Mutating a minibinder against bacterial lipoprotein signal peptidase

The starting design is a helical minibinder of 84 residues that lies against bacterial lipoprotein signal peptidase, the membrane enzyme that cuts signal peptides from lipoprotein precursors. All structures here, and all verdicts on whether binding rises, falls or holds, are computed rather than measured.

Target sequence: MTGSILRRAPLLGVAGLVVLVDQATKLLAASQLADGRIVQLLPGLINGQLVHNTGAAFSLFRGSVQWLGLLSLAVTTGLLIWVVRHRTPPFWQGMAVAFLLGGTLGNGIDRWRLGHVIDFLALVPINFPIFNPADIAINLAVLCFLVDLWSSRTSSRHG

Starting binder sequence: DEREELIELLVIAFFPDESDPEEVMETARRIIEKSENPIAAALASILLELIEAADNGGNPSSDALSEFKQVLLFILLEEEDDDD

Folding the sequences together gives this model.
């Protein structure tokens, strides 16, 4: 009851919200930016510009979108097994899993359905690869993991 | 321990604009050459490829960066659960 934990229902709720936001905004971007135009979403900060990416971090999978979809499925499956194995994880660890699950699913759905990932958020002030809400969620997962790691190092939890 | 190299890779992948690209590549090369963890060496090789592509005027896609981060973070989460 006490302490910072995250139960399964809120964990899956966050993951579901990430997937919903990611997929809904991708649908909107695909319908409104298909002609290649660039729109200002937040003037001076973020433009909307549609890009279709088939690139892969793992050179073994280059040129094979089906293998990228399978990798996304494998990570998603592993995260779901993780959730089954952890009923009350520490809050930040649970949030990291929630964001990672949502982000991995969001991009994985694209790869499985479309053969590519939809990216449409372009930063204006810096030259950064065009991204999507699933990518934001994965970055949030990394932050949550680092917070959890820092909290574990400062806690009285000794092994 | 083997987790430290994976955490190092995660941090440099998360802060690419904050880090000197030369130092990031040196860190990746060190892990490729000296790590006893073959997963860390493979991930460091992938990260090095992503950074070298960006330095040569090619930008790695956000998908490739996110794919790298999702795999690495999942591995780190699973290692935290193992009590080996």
């Amino acid at each position: 009851m006490t302490g910072s934990i995250l139960r399964r229902a809120p964990l899956l709720g966050v993951a579901g919200l990430v997937v919903l936001v990611d997929q809904a905004t991708k649908l909107l971007a695909a319908s409104q930016l298909a002609d290649g135009r660039i729109v200002q979403l937040l003037p001076g900060l973020i433009n909307g510009q549609l890009v279709h990416n088939t690139g892969a971090a793992f050179s073994l999978f280059r040129g094979s979108v089906q293998w990228l979809g399978l990798l996304s499925l494998a990570v998603t499956t592993g995260l779901l097994i993780w959730v089954v194995r952890h009923r009350t994880p520490p809050f930040w660890q649970g949030m990291a899993v929630a964001f990672l699950l949502g982000g991995t699913l969001g991009n994985g759905i694209d790869r499985w359905r479309l053969g590519h990932v939809i990216d449409f958020l372009a930063l204006v002030p810096i030259n950064f690869p065009i991204f999507n809400p699933a990518d934001i969620a994965i970055n949030l997962a990394v932050l949550c993991f680092l917070v959890d790691l820092w909290s574990s190092r400062t806690s009285s939890r000794h092994g | 321990d083997e987790r430290e190299e994976l955490i190092e890779l995660l941090v440099i992948a998360f802060f690419p604009d904050e880090s000197d690209p030369e130092e990031v590549m040196e860190t990746a090369r060190r892990i490729i050459e000296k790590s006893e963890n073959p997963i860390a060496a493979a991930l460091a090789s992938i990260l090095l490829e992503l950074i070298e592509a960006a330095d040569n005027g090619g930008n790695p896609s956000s998908d490739a960066l996110s794919e790298f981060k999702q795999v690495l973070l999942f591995i780190l989460l699973e290692e935290e659960d193992d009590d080996d």

Helix 4 of the binder supplies most of the interface. Its early residues, S62, D63 and S66, sit in a polar region around target D119 and D135, while L73, F74, L76 and L77 meet a nonpolar surface that includes target L79, L100 and F145. Binder helix 1 rests against the target helix that carries N139, V142 and L149, and binder helix 3 touches the target loop at A57 and F58. Each round mutates the best design so far, called the parent, and is compared with it.

1. Four mutations come together: F to H at position 14, I to V at 46, N to I at 59 and E to L at 78. In the parent, F14 lies against target N139, V142 and L143, I46 touches target F58, N59 grazes target N127, and E78 forms a salt bridge with target R85. The variant is predicted to bind better and becomes the parent. H14 and V46 keep the same partners, L78 has no lasting contact, and I59 rests on target P129. That nonpolar contact may outweigh the lost salt bridge, but no single mutation can be credited.

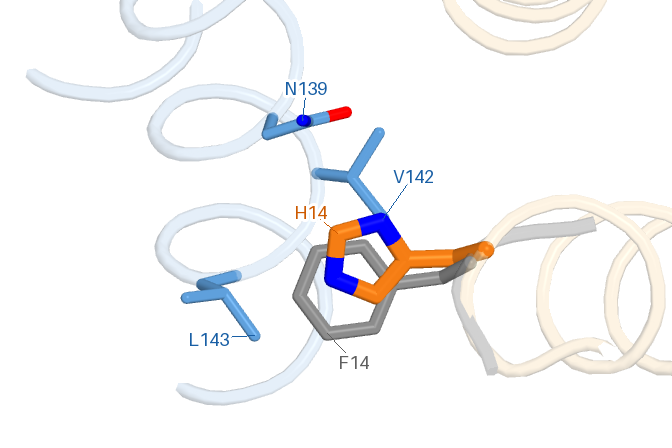
F to H at position 14, with the old side chain in gray, the new one in orange, and target N139, V142 and L143 in blue. Only one of the repeated predictions is pictured each time, with dashes for its possible hydrogen bonds; the description keeps to bonds found in a majority of the models.

2. Helix 4 receives Q to A at position 70, L to V at 73 and E to L at 80. Q70 hydrogen-bonds to target T104, L73 touches target L100, A141, V142 and F145, and E80 hydrogen-bonds to target Q93 near the acidic target D148. The set is predicted to stabilize the complex and is carried forward. A70 now meets target L100, V73 keeps all the leucine's partners but A141, and L80 lies on target F145 and L149. Removing a repulsive charge and matching a nonpolar surface are both plausible contributions.

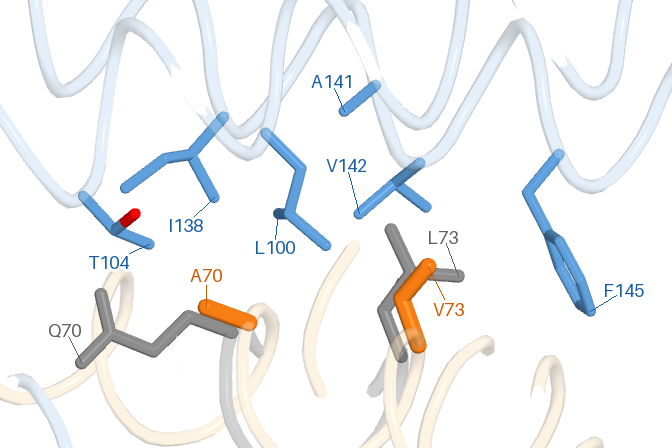
L to V at position 73 and Q to A at 70, near target L100, T104, V142 and F145.

3. This round combines S to R at position 62, E to W at 67 and K to D at 69. The old residues all make hydrogen bonds: S62 to the backbone of target P129 and I130, E67 to target S72, and K69 to target N139. Predicted binding is far weaker, and the parent stays. Those bonds vanish, leaving R62 against target F128, F131 and D135, W67 against target F58 and L71, and D69 against target V142. Added bulk and reversed charge may both suit this region poorly.

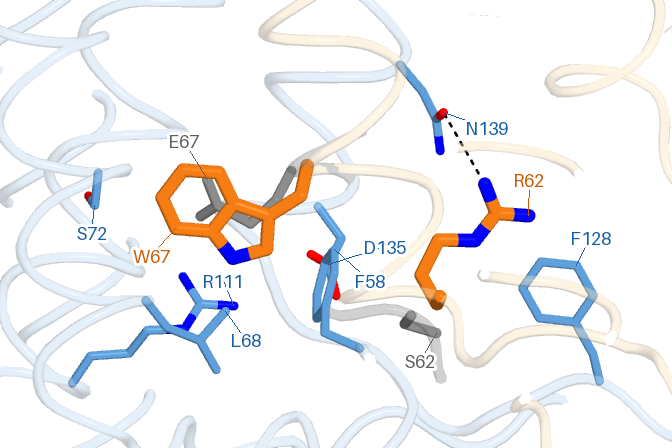
S to R at position 62 and E to W at 67, near target F58, S72, F128 and D135.

4. The mutation is D to Q at position 63, where the aspartate hydrogen-bonds to target N53, touches target V117 and sits near the like-charged target D119. Predicted binding is essentially unchanged, so the parent is retained. Q63 sheds the charge and hydrogen-bonds to target N107, D119 and D135. The new bonds may only repay the cost of stripping water from these polar groups.

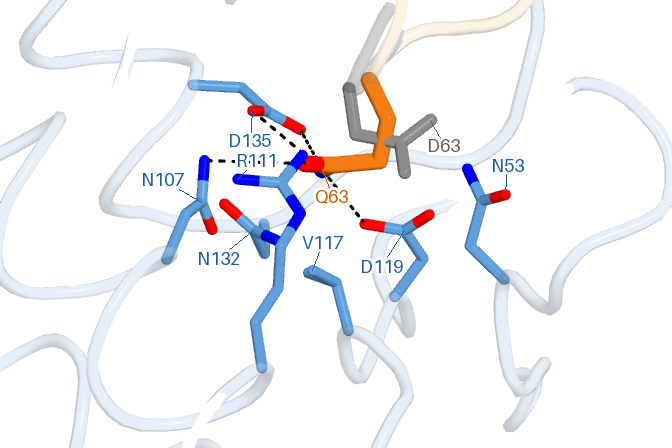
D to Q at position 63, among target N53, N107, D119 and D135.

5. R to M at position 3 replaces a helix 1 residue that has no persistent contact with the target. The mutation is predicted to be tolerated, without gain, and is not kept. M3 only brushes target L149, probably too lightly to matter.

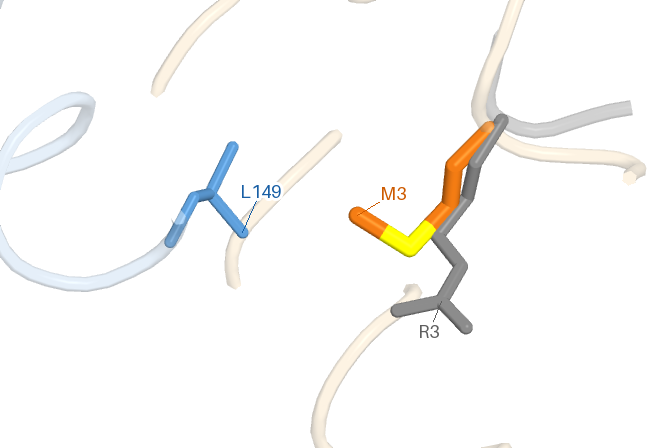
R to M at position 3, with target L149.

6. The mutations are D to V at position 63, K to L at 69 and D to N at 81. The parent residues hydrogen-bond to target N53, N139 and H86, respectively. This variant is predicted to bind worse and is dropped. V63 still touches target N53 and V117, L69 target V142, and N81 target H86, but none retains its hydrogen bond. New bonds from binder S62 to target D119 and D135 apparently do not compensate.

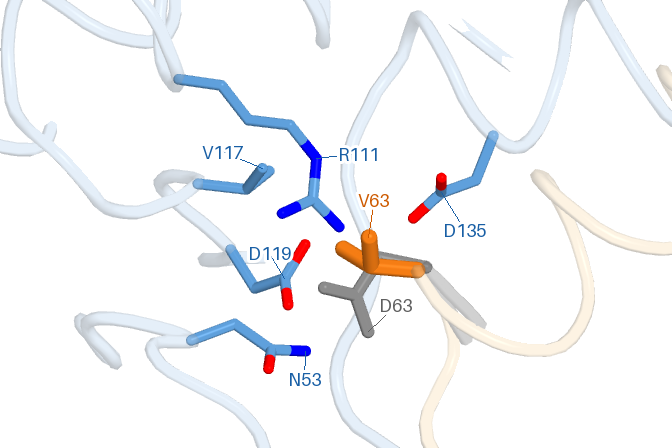
D to V at position 63, near target N53, V117, D119 and D135.

7. S to A at position 62 removes the hydroxyl from a residue that bonds to the backbone of target P129 and I130 and leans on target F131. The design is predicted to bind about as well as the parent, which stays. A62 keeps only the contact with target F131, suggesting that the serine's hydrogen bonds add little and that another small residue can serve.

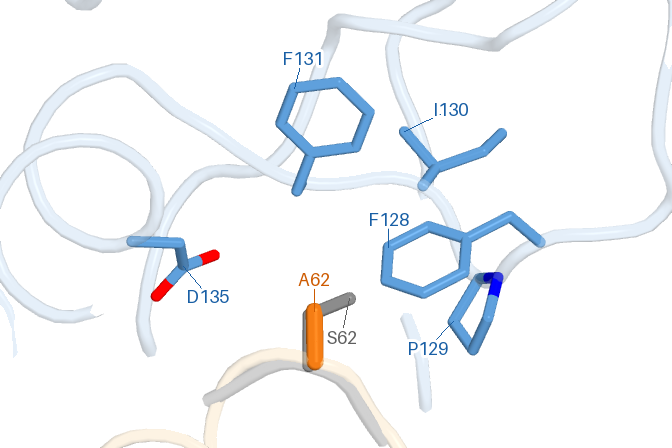
S to A at position 62, beside target P129, I130 and F131.

8. V to F at position 73 alters a residue seated among target L100, V142 and F145. The mutation is predicted to destabilize the complex and is discarded. F73 reaches target A96 but leaves target V142, while binder A70, L77 and L80 lose their contacts with target L100, F145 and L149, respectively. The ring probably props the helix away from the surface.

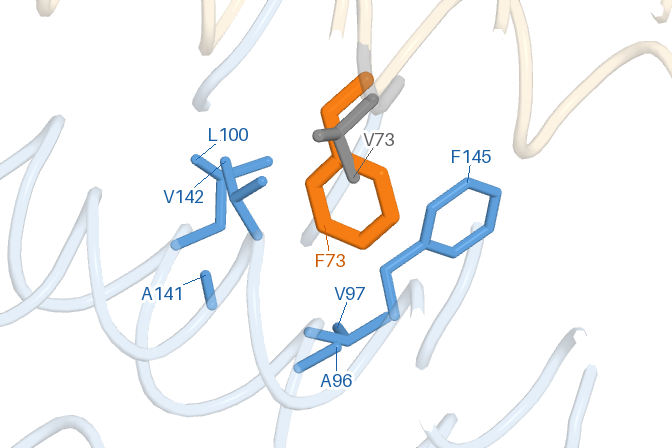
V to F at position 73, among target A96, L100, V142 and F145.

9. This round makes F to Q at position 15, I to L at 59, D to E at 63 and V to A at 71. F15 grazes target L143 and L146, I59 rests on target P129, D63 bonds to target N53, and V71 touches target L71 and V75. Together they are predicted to be very damaging, and none is kept. L59 adds target N127 and F128, and E63 forms a salt bridge with target R111, but Q15 loses contact and A71 no longer reaches target V75. Lost nonpolar packing may outweigh the gains.

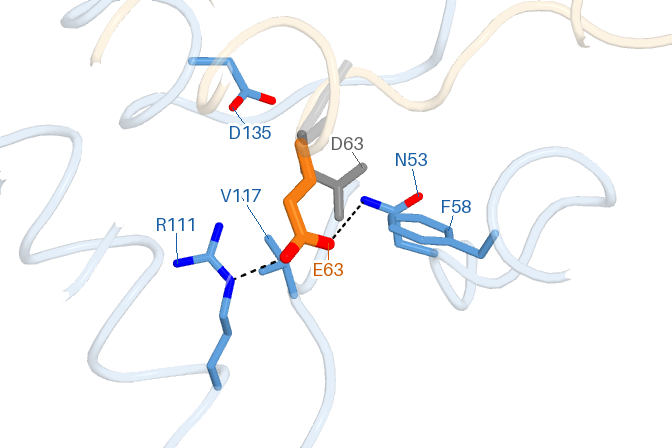
D to E at position 63, near target N53, F58, R111 and V117.

10. Helix 1 takes L to T at position 10 and H to N at 14, while helix 3 takes E to S at 49 and A to Y at 53. L10 touches target V142, H14 lies against target N139, V142 and L143, E49 skims target L60 and S64, and A53 skims target A57. The variant is predicted to bind far worse, so the parent stands. It cannot be placed reliably on the target, which leaves no new contacts to interpret.

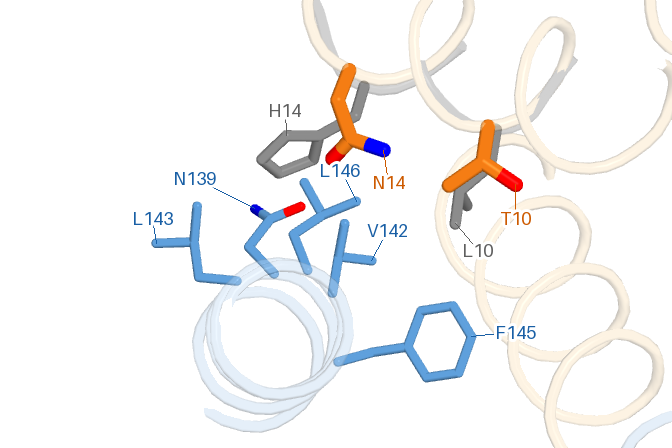
H to N at position 14 and L to T at 10, with target N139, V142 and L143.

11. The mutations are I to Y at position 59, D to N at 63, F to V at 74 and L to F at 76. I59 meets target P129, D63 target N53 and V117, F74 target V75, G78 and L79, and L76 target F145. Predicted binding is much weaker, and the set is rejected. Y59 keeps its partner, N63 adds bonds to target D119 and D135, and F76 adds target L149. However, V74 retains only target L79, and binder L77 and L80 both lose target F145. Disturbed packing at this end of helix 4 is a likely cause.

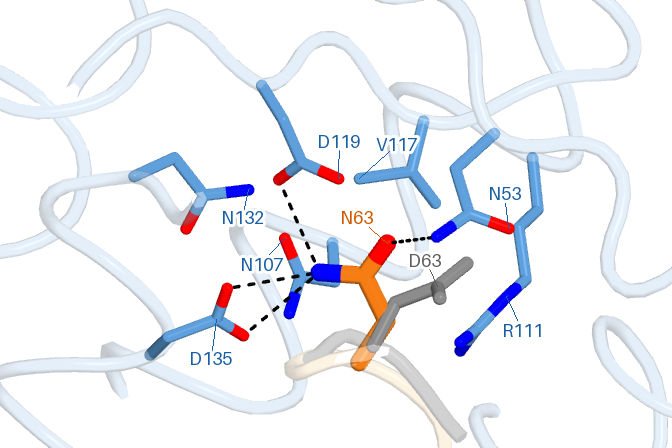
D to N at position 63, among target N53, V117, D119 and D135.

12. L to V at position 76 shortens a side chain lying on target F145. The effect is predicted to be neutral, and leucine stays. V76 still reaches the ring, which seems sufficient, even though binder L77 slips off target V97.

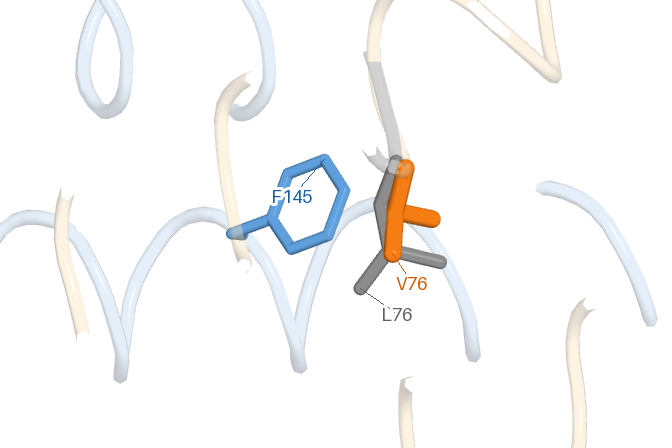
L to V at position 76, beside target F145.

13. L to I at position 10 reshapes the helix 1 residue that rests on target V142. Predicted binding is weaker, so the parent is unchanged. I10 still touches that valine, but contacts shift around binder S62 and D63, and binder S66 leaves target I138. Branching closer to the backbone may alter how the binder seats, though the local contacts show no clear cause.

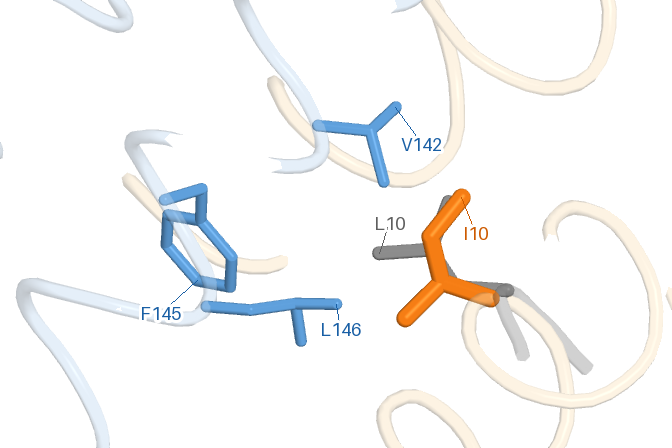
L to I at position 10, near target V142, F145 and L146.

14. L to F at position 10 replaces the same leucine, on target V142, with an aromatic residue. This is predicted to destabilize the complex greatly and is not adopted. F10 adds target L146, but binder I7 loses target L149 and binder S62 loses its bond to target P129. Taken with the isoleucine result, this suggests that the site depends on leucine's shape as well as its hydrophobicity.

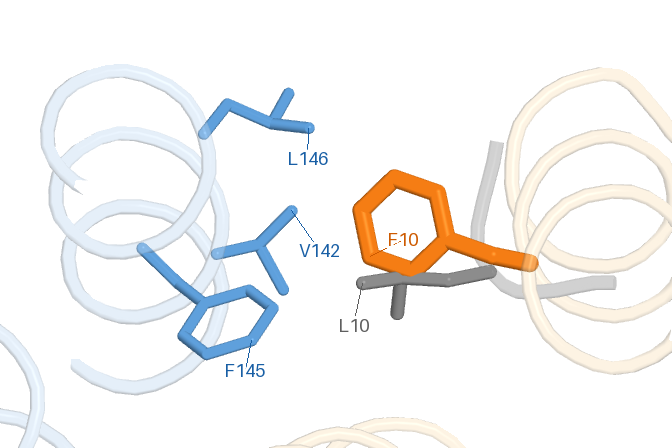
L to F at position 10, near target V142, F145 and L146.

15. D to Q at position 55 changes a binder loop residue with no regular target partner. The variant is predicted to bind worse and is set aside. Q55 also stays clear of the target. Elsewhere, binder V46 and E49 gain contacts with target F58 and S59, and binder S62 trades target P129 for D135. These shifts do not explain the result.

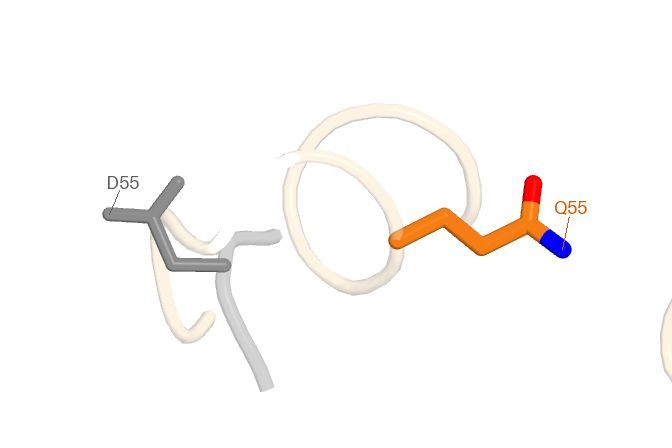
D to Q at position 55, with the old binder laid onto the new pose and no target residue near enough to draw.

16. This round joins A to V at position 53, E to Q at 67, V to L at 71 and L to T at 76. A53 grazes target A57, E67 bonds to target S72, V71 touches target L71 and V75, and L76 lies on target F145. The combination is predicted to be damaging and is not kept. V53 and T76 retain their partners, and Q67 adds target F61, L71 and R111, but the binder's new L71 only skims target V75. Looser packing there, or a polar threonine against an aromatic ring, could be responsible.

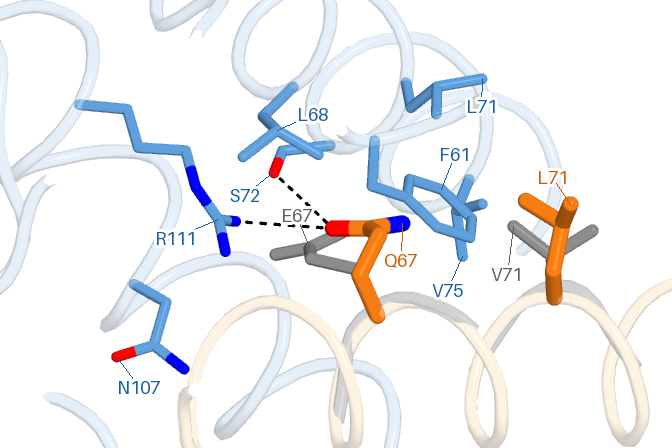
E to Q at position 67 and V to L at 71, near target F61, L71, S72, V75 and R111.

17. E to P at position 18 alters a binder loop residue that makes no sustained contact with the target. The mutation is predicted to be advantageous, and the variant becomes the parent. P18 makes no such contact either, although binder L50 now settles on target A57. Proline may stiffen the loop in a useful shape, but the contacts alone do not establish a cause.

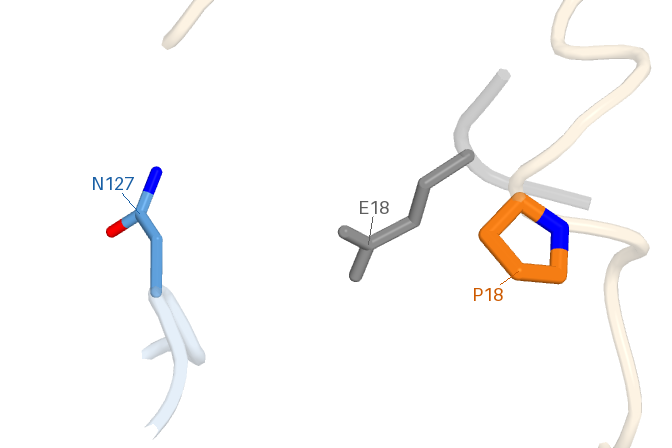
E to P at position 18, with target N127.

18. V to I at position 11 enlarges a helix 1 residue in glancing contact with target L146. Predicted binding is about the same, and valine is retained. I11 has no consistent partner, suggesting that this position is peripheral.

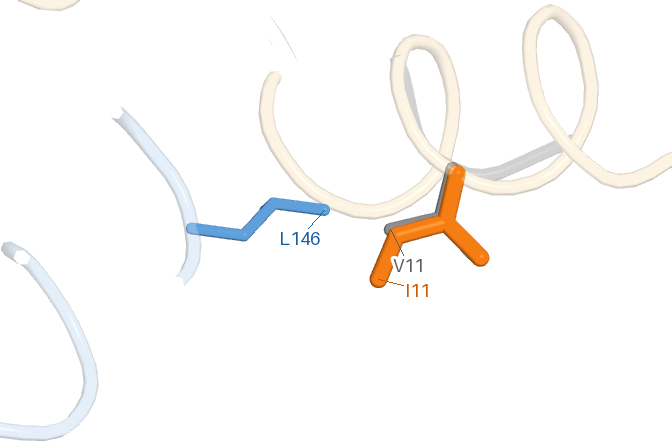
V to I at position 11, with target L146.

The best design is the one from round 17, which is predicted to bind far better than the start. It carries H14, V46, I59 and L78 from round 1, A70, V73 and L80 from round 2, and P18.

Final binder sequence: DEREELIELLVIAHFPDPSDPEEVMETARRIIEKSENPIAAALASVLLELIEAADNGGIPSSDALSEFKAVLVFILLLELDDDD

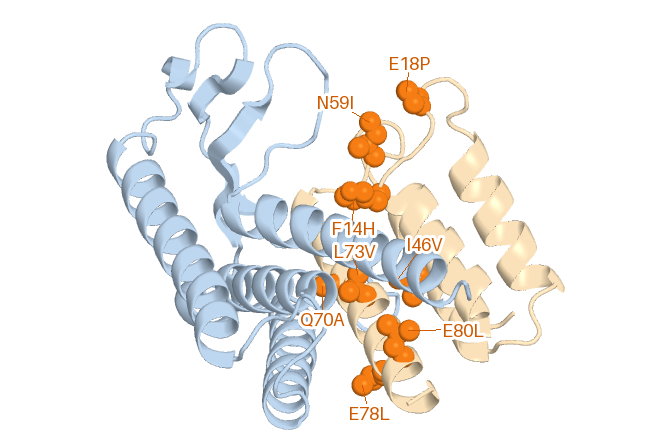
The final complex, with the target in pale blue, the binder in pale orange and the side chains that differ from the start as orange spheres.

The predictions favor a binder whose helix 4 presents a closely fitted nonpolar face. Small A70 and V73 suit target L100, V71 meets target L71, and the large F74 covers target G78 and L79. Leucines at binder positions 76, 77 and 80 gather around target F145, with valine also tolerated at 76. On helix 1, position 10 favors leucine against target V142, with H14 alongside. Binder V46, L50 and I59 add nonpolar contacts with target loops, and proline is favored at 18, away from the interface.

The polar contacts in the best model run from binder S66 to target D135, E67 to target S72 and R111, K69 to target N139, and D81 to target H86. These seem worth preserving, although none of these binder residues is tested alone. Position 62 accepts serine or alanine and position 63 aspartate or glutamine, with no predicted reward for extra hydrogen bonds. The predictions argue against phenylalanine at 10 or 73, isoleucine at 10 and glutamine at 55. Less certainly, since the evidence comes from combined mutations, they also disfavor shrinking 71 or 74 and placing bulky residues at 62 and 67.